A nanobody against a fungal short-chain dehydrogenase/reductase

We start with a nanobody of 119 residues that has no settled place on its target, a putative short-chain dehydrogenase/reductase from Sordariomycetes. The model cannot say with confidence how the two fit together. Every structure and every shift in binding here is computed, and none has been measured at the bench.

The target sequence: MKKLVGMDITGYAFVTGGGSGIGRACCVAFAKEGARGLVVADINLGNAQETAALAKSAAAHPDFRAEAIQVDVSVEESVKSAVAHAVQYLGRIDYAVHSAGIPGGTFDPIAEASFVDFKHLMDVNVHGTFLVTSHVSAAMTTQELKQASATDPARGATRGAIVNMSSVSSYMAVPKMVQYTTCKHAIVGITKTAGE

The starting nanobody: QVQLQESGGGLVQSGGSLRLSCAASRNILSFYEMGWYRQAPGNQRELVASIPSFGLALYVDSVKGRFTISRDIAENTVYLQMNSLNPEDTAVYYCKGDLYKRFREVEYWGKGTQVTVSS

Numbering runs straight along each chain and follows no antibody scheme. Each variant is built on, and compared with, the best design so far, which we call the baseline.

1. As a result of E33F/F103L, predicted affinity decreases. The nanobody trades an acid for an aromatic ring in CDR1, and a ring for a smaller aliphatic side chain in CDR3. Neither version has a reliable placement, so contacts cannot explain the loss, and we keep the starting sequence.

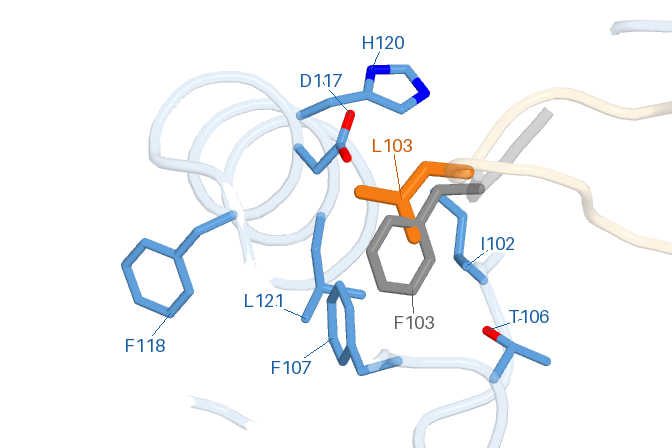
F103L, with the old side chain in gray, the new one in orange and target residues, including Ile102, Phe107 and Asp117, in blue. In every panel, a dashed line is a polar contact in that particular model; only those that persist from model to model count as bonds in the text.

2. Next we evaluate Y32D/F103W, which hurts predicted binding. A tyrosine in the nanobody's CDR1 becomes a short acid, while its Phe103 grows into tryptophan. The placement is still uncertain, and we cannot tell which change is responsible.

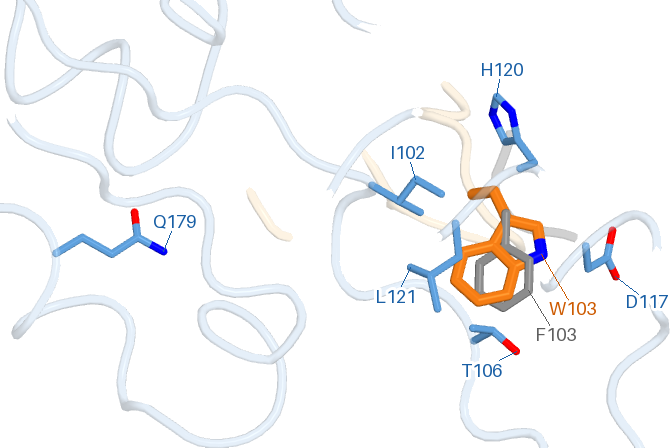
F103W, shown with target residues including Ile102, Asp117 and Leu121.

3. Here's what R102L does to this binder: it lowers the computed affinity. A long, positive side chain in CDR3 becomes a neutral, greasy one. This change comes alone, so the loss belongs to it, although there is no trustworthy structure to show us why.

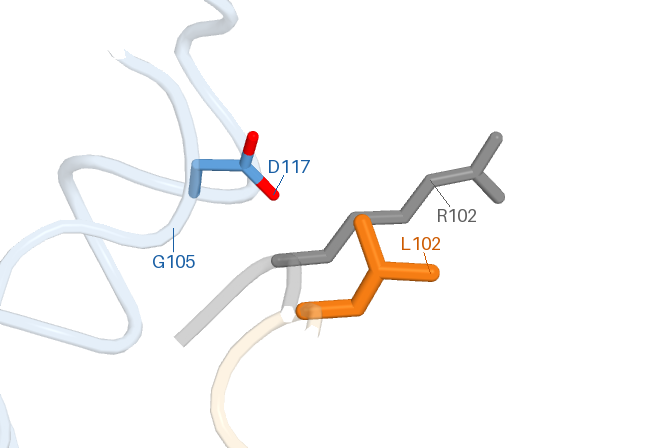
R102L, shown with the target's Gly105 and Asp117.

4. Carrying R102Y, the modelled complex appears less stable than the baseline. Tyrosine offers bulk and a hydroxyl at the same position, and again no clear binding mode emerges. Both replacements lack arginine's positive charge, which suggests that the charge is useful. The nanobody keeps Arg102.

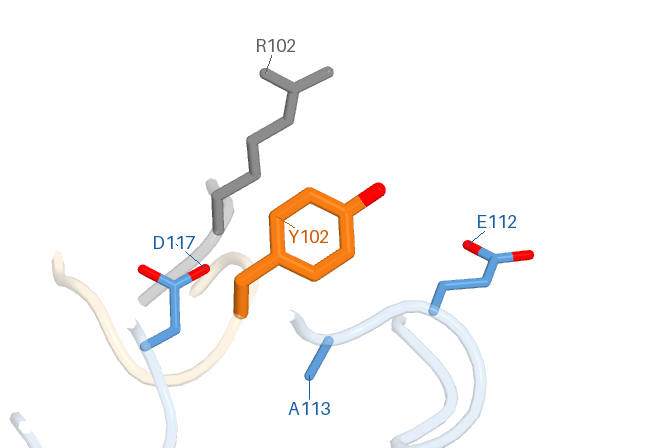
R102Y, shown with the target's Glu112, Ala113 and Asp117.

5. For L56M/R104L, predicted affinity is diminished. Methionine is a flexible stand-in for leucine in CDR2, and the other change removes a different arginine from CDR3. With the nanobody's position unresolved, we have no contacts to interpret, and the starting design remains the baseline.

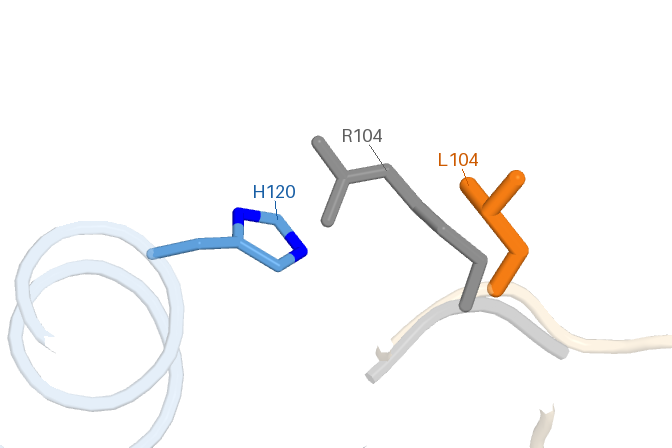
R104L, shown with the target's His120.

6. We evaluate F54W/L56E, which helps predicted binding. Both changes lie in CDR2, and the nanobody now has a position we can read. Its Trp54 rests against the target's Pro175, Lys176 and Gln179, while its Glu56 forms a salt bridge with the target's Lys32. A broader ring and a complementary charge could each help anchor the loop, but this variant cannot separate them. The pair becomes our baseline.

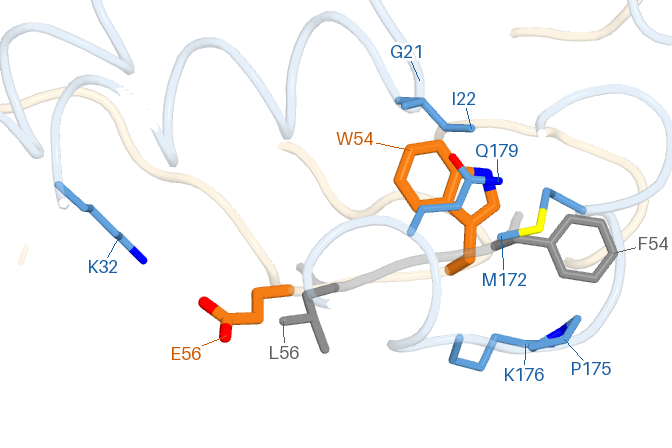
F54W/L56E, shown with target residues including Lys32, Pro175, Lys176 and Gln179.

7. As a result of P52M/L99G, predicted affinity increases sharply. In CDR2, the nanobody's Pro52 had no lasting contact, whereas Met52 lies against the target's Arg24, whose long stem can suit a nonpolar neighbor. CDR3 position 99 makes no consistent contact as either leucine or glycine.

The surrounding interface shifts too. The nanobody's Trp54 gains the target's Met177 and Tyr180, and its Tyr32 meets target Gly21. Its Asp61 loses a hydrogen bond to target Ser57, and its Tyr100 loses contact with target Ile102. Removing a proline and adding a glycine may free the loops to settle better, though neither change earns the credit alone. We carry both forward.

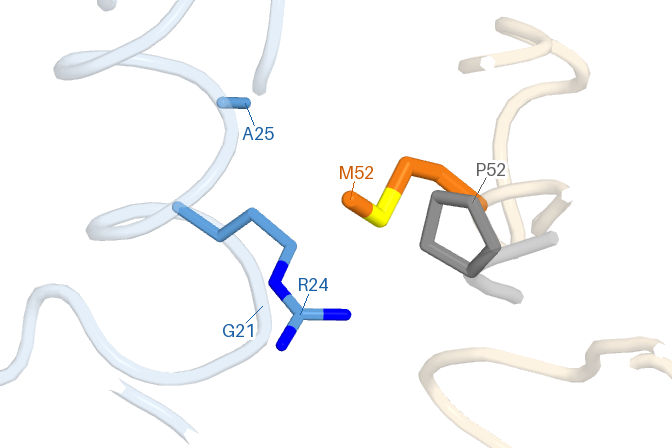
P52M, shown with the target's Gly21, Arg24 and Ala25.

8. Here's what W54S/F103Y does: it lowers the expected affinity. The nanobody's Trp54 was nestled among the target's Ala25, Lys176, Met177, Gln179 and Tyr180, and serine holds on to none of them. In CDR3, Tyr103 keeps the target's Asp117 but exchanges Ile102, Phe107 and Ala113 for Gly104, Thr106 and Leu121. Binder Asp61 regains its hydrogen bond to target Ser57. Losing the tryptophan's packing is the likelier cost, but the changes come together, and we drop both.

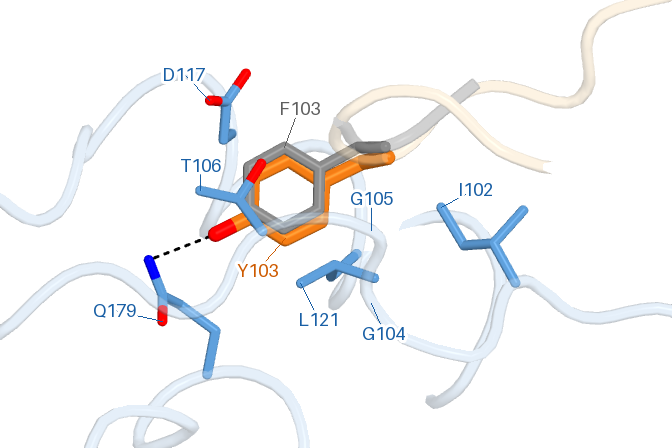
F103Y, shown with target residues including Gly104, Thr106, Asp117 and Leu121.

9. Carrying W54T, the predicted complex appears less stable than the baseline. Threonine only grazes the target's Gln179 and Tyr180. Farther off, the nanobody's Glu33 loses its hydrogen bond to the backbone of target Gly21, and its Phe103 leaves target Ala113. This time position 54 is tested alone, and we can infer that small side chains fail to fill the space between the target's helices. Tryptophan stays.

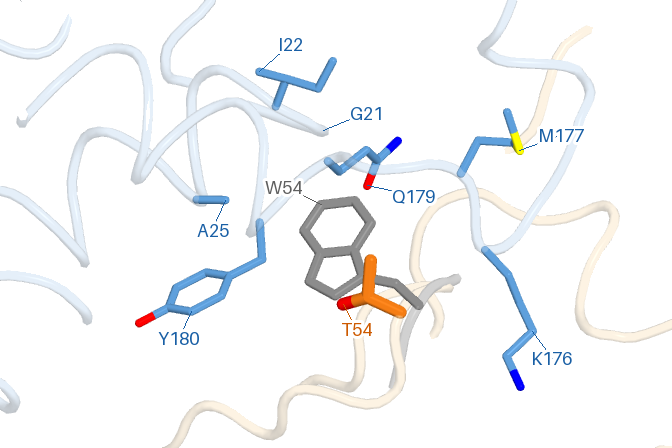
W54T, shown with target residues including Ala25, Lys176, Met177, Gln179 and Tyr180.

10. With E105K, computed affinity improves over the baseline. This reverses a charge in CDR3. The nanobody's glutamate only brushed the target's Ser20, and lysine brushes Ser20 and Gly101, both in loops. Meanwhile, binder Phe103 loses contact with target Ala113. Such small differences do not explain the gain, though a positive charge may suit the local electrostatics better. Lys105 joins the baseline.

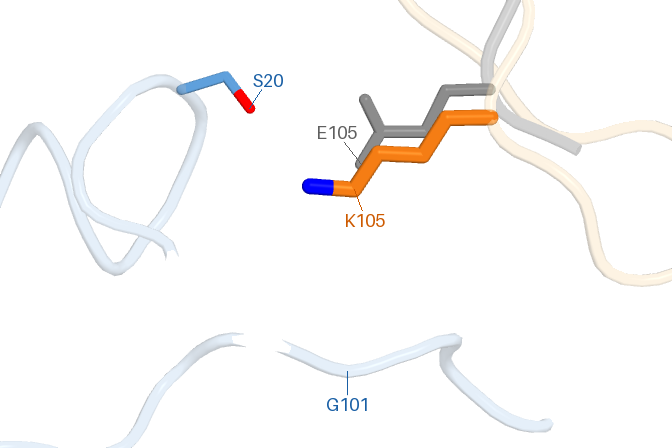
E105K, shown with the target's Ser20 and Gly101.

11. We evaluate S30D/K101R, which neither helps nor hurts predicted binding appreciably. In CDR1, Ser30 had no regular partner, and Asp30 just reaches the target's Phe107 and Lys176. CDR3 position 101 stays out of steady contact with either basic side chain. The backbone of binder Leu29 gains a hydrogen bond to target Lys176, and binder Tyr32 meets target Ser20. Added contacts need not mean a better design, and the baseline stands.

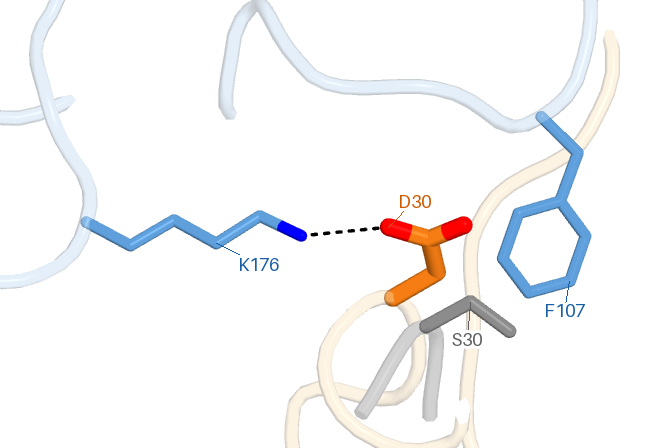
S30D, shown with the target's Phe107 and Lys176.

12. As a result of Y32Q/L58V, modelled affinity decreases. The nanobody's Tyr32 lay against the target's Gly21, while glutamine merely skims Pro103. In CDR2, Leu58 spanned the target's Arg24, Val28 and Leu54, but the shorter valine retains only Leu54. Elsewhere, binder Tyr100 gains a hydrogen bond to the backbone of target Gly101, binder Glu107 gains one to target Asn44, and binder Arg102 leans on target Asp117. These apparently fail to repay the lost packing, though we cannot divide the cost between the changes. Neither is kept.

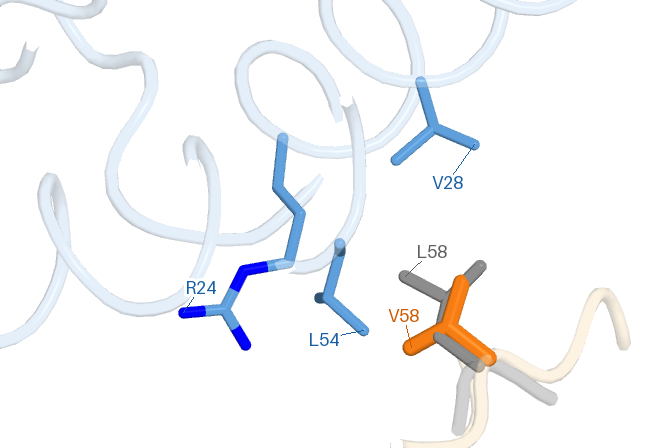
L58V, shown with the target's Arg24, Val28 and Leu54.

13. Here's what S50N/Y100R does: it leaves predicted affinity about where it was. At CDR2 position 50, serine and asparagine both make only glancing contact with the target's Arg24. In CDR3, Tyr100 covers the target's Ile102 and Pro103 in the current baseline, while arginine keeps only Pro103. Binder Glu33 picks up target Ser20, but binder Tyr32, Met52 and Trp54 lose target Gly21, Arg24 and Met177, respectively. The contacts do not explain why this costs so little. We stay with the baseline.

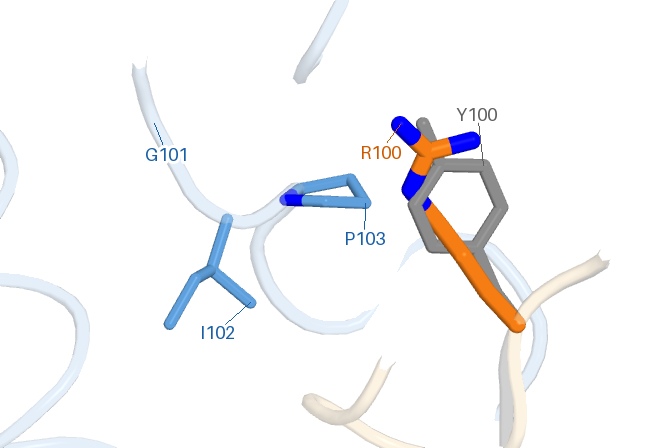
Y100R, shown with the target's Gly101, Ile102 and Pro103.

14. Carrying Y100W/K105R, the computed complex appears about as stable as the baseline. Tryptophan covers the same target residues as tyrosine, Ile102 and Pro103. The nanobody's Arg105 forms a salt bridge with the target's Asp42, where lysine made only light contact with Ser20 and Gly101. That nearby acid offers a possible reason why lysine does better than glutamate here. Still, the pair brings no clear advantage and is not adopted.

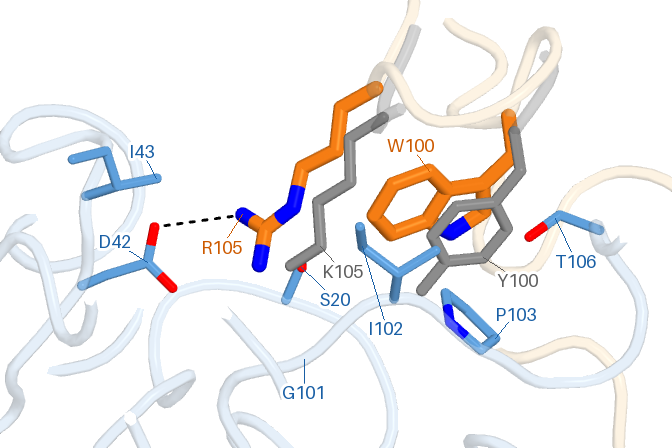
Y100W/K105R, shown with target residues including Ser20, Asp42, Ile102 and Pro103.

15. For E33G, predicted affinity falls far below the baseline. In CDR1, Glu33 lies along the target's Arg24, forms a salt bridge with it and accepts a hydrogen bond from the backbone of target Gly21. Glycine does none of this. Binder Tyr32 also loses target Gly21, and binder Trp54 slips from target Lys176 and Met177 toward Gly21. New hydrogen bonds, from binder Ser50 to target Arg24 and binder Lys96 to target Asn47, do not compensate. The glutamate seems to both grip the target and position its neighbors, so it stays.

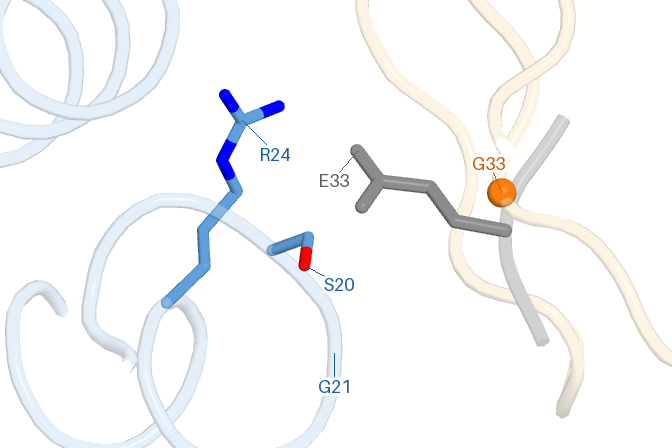
E33G, shown with the target's Ser20, Gly21 and Arg24.

16. We evaluate S53Q/Y59D, which hurts predicted binding. Both changes are in CDR2. Position 53 lightly touches the target's Lys176 before and after, and position 59 likewise stays at the fringe of the target's Leu54 and Ser57. Burying an acid near a leucine could be unfavorable, but the unchanged contacts do not account for the loss. We keep the baseline.

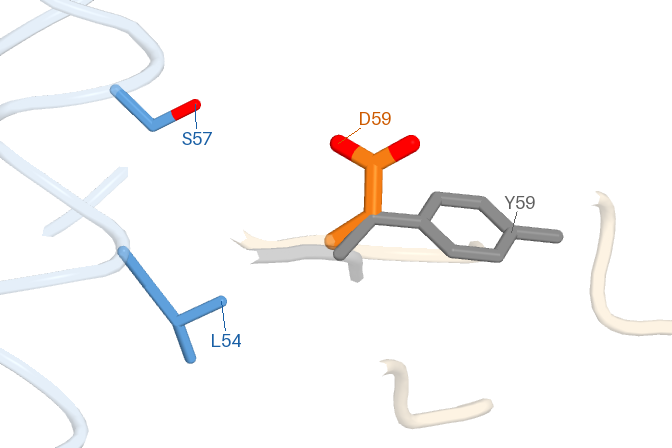
Y59D, shown with the target's Leu54 and Ser57.

The best design overall carries P52M/F54W/L56E/L99G/E105K. It is predicted to bind far better than the start, with an interface modelled at moderate confidence.

Its sequence: QVQLQESGGGLVQSGGSLRLSCAASRNILSFYEMGWYRQAPGNQRELVASIMSWGEALYVDSVKGRFTISRDIAENTVYLQMNSLNPEDTAVYYCKGDGYKRFRKVEYWGKGTQVTVSS

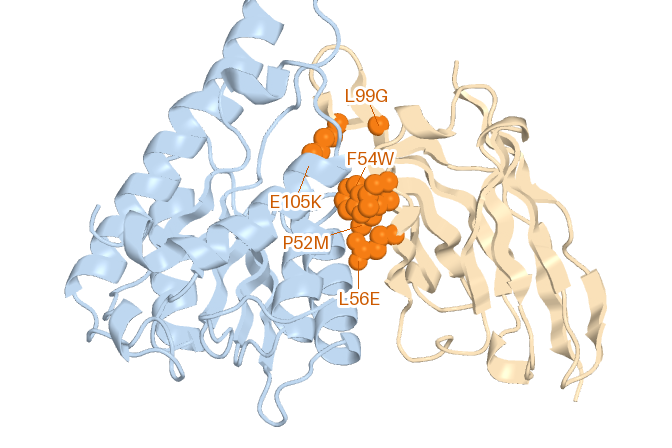
The whole final complex, with the target in pale blue, the binder in pale orange and the side chains that differ from the start as orange spheres.

So what does this target want? The predictions most clearly favor an acid at binder position 33, engaging the target's Arg24 and the Gly21 backbone, and a large aromatic at 54, seated against the target's Ile22, Ala25, Lys176, Met177 and Tyr180. They also favor positive charge in CDR3. Binder Arg102 ends up in salt bridges with target Asp108 and Asp117, which may explain why its neutral replacements fare worse, and lysine beats glutamate at 105. Binder Arg104 pairs with target Asp117 too, though it is never changed alone.

Other preferences rest on paired changes and are less certain. The predictions support the nanobody's Met52 together with Gly99, Tyr32 against target Gly21, Leu58 across target Arg24, Val28 and Leu54, and Phe103 beside target Asp117. Binder Glu56 finishes against target Tyr180, so its earlier salt bridge may be dispensable, and position 100 appears to tolerate several large side chains. The framework contributes in the model as well, untested: its Tyr37 and Leu47 meet target Glu50, and its Asp61 and Lys64 hydrogen-bond to target Ser57.

Above all, the predictions argue against stripping the acid from binder position 33, shrinking the ring at 54, neutralizing 102 or restoring a negative charge at 105.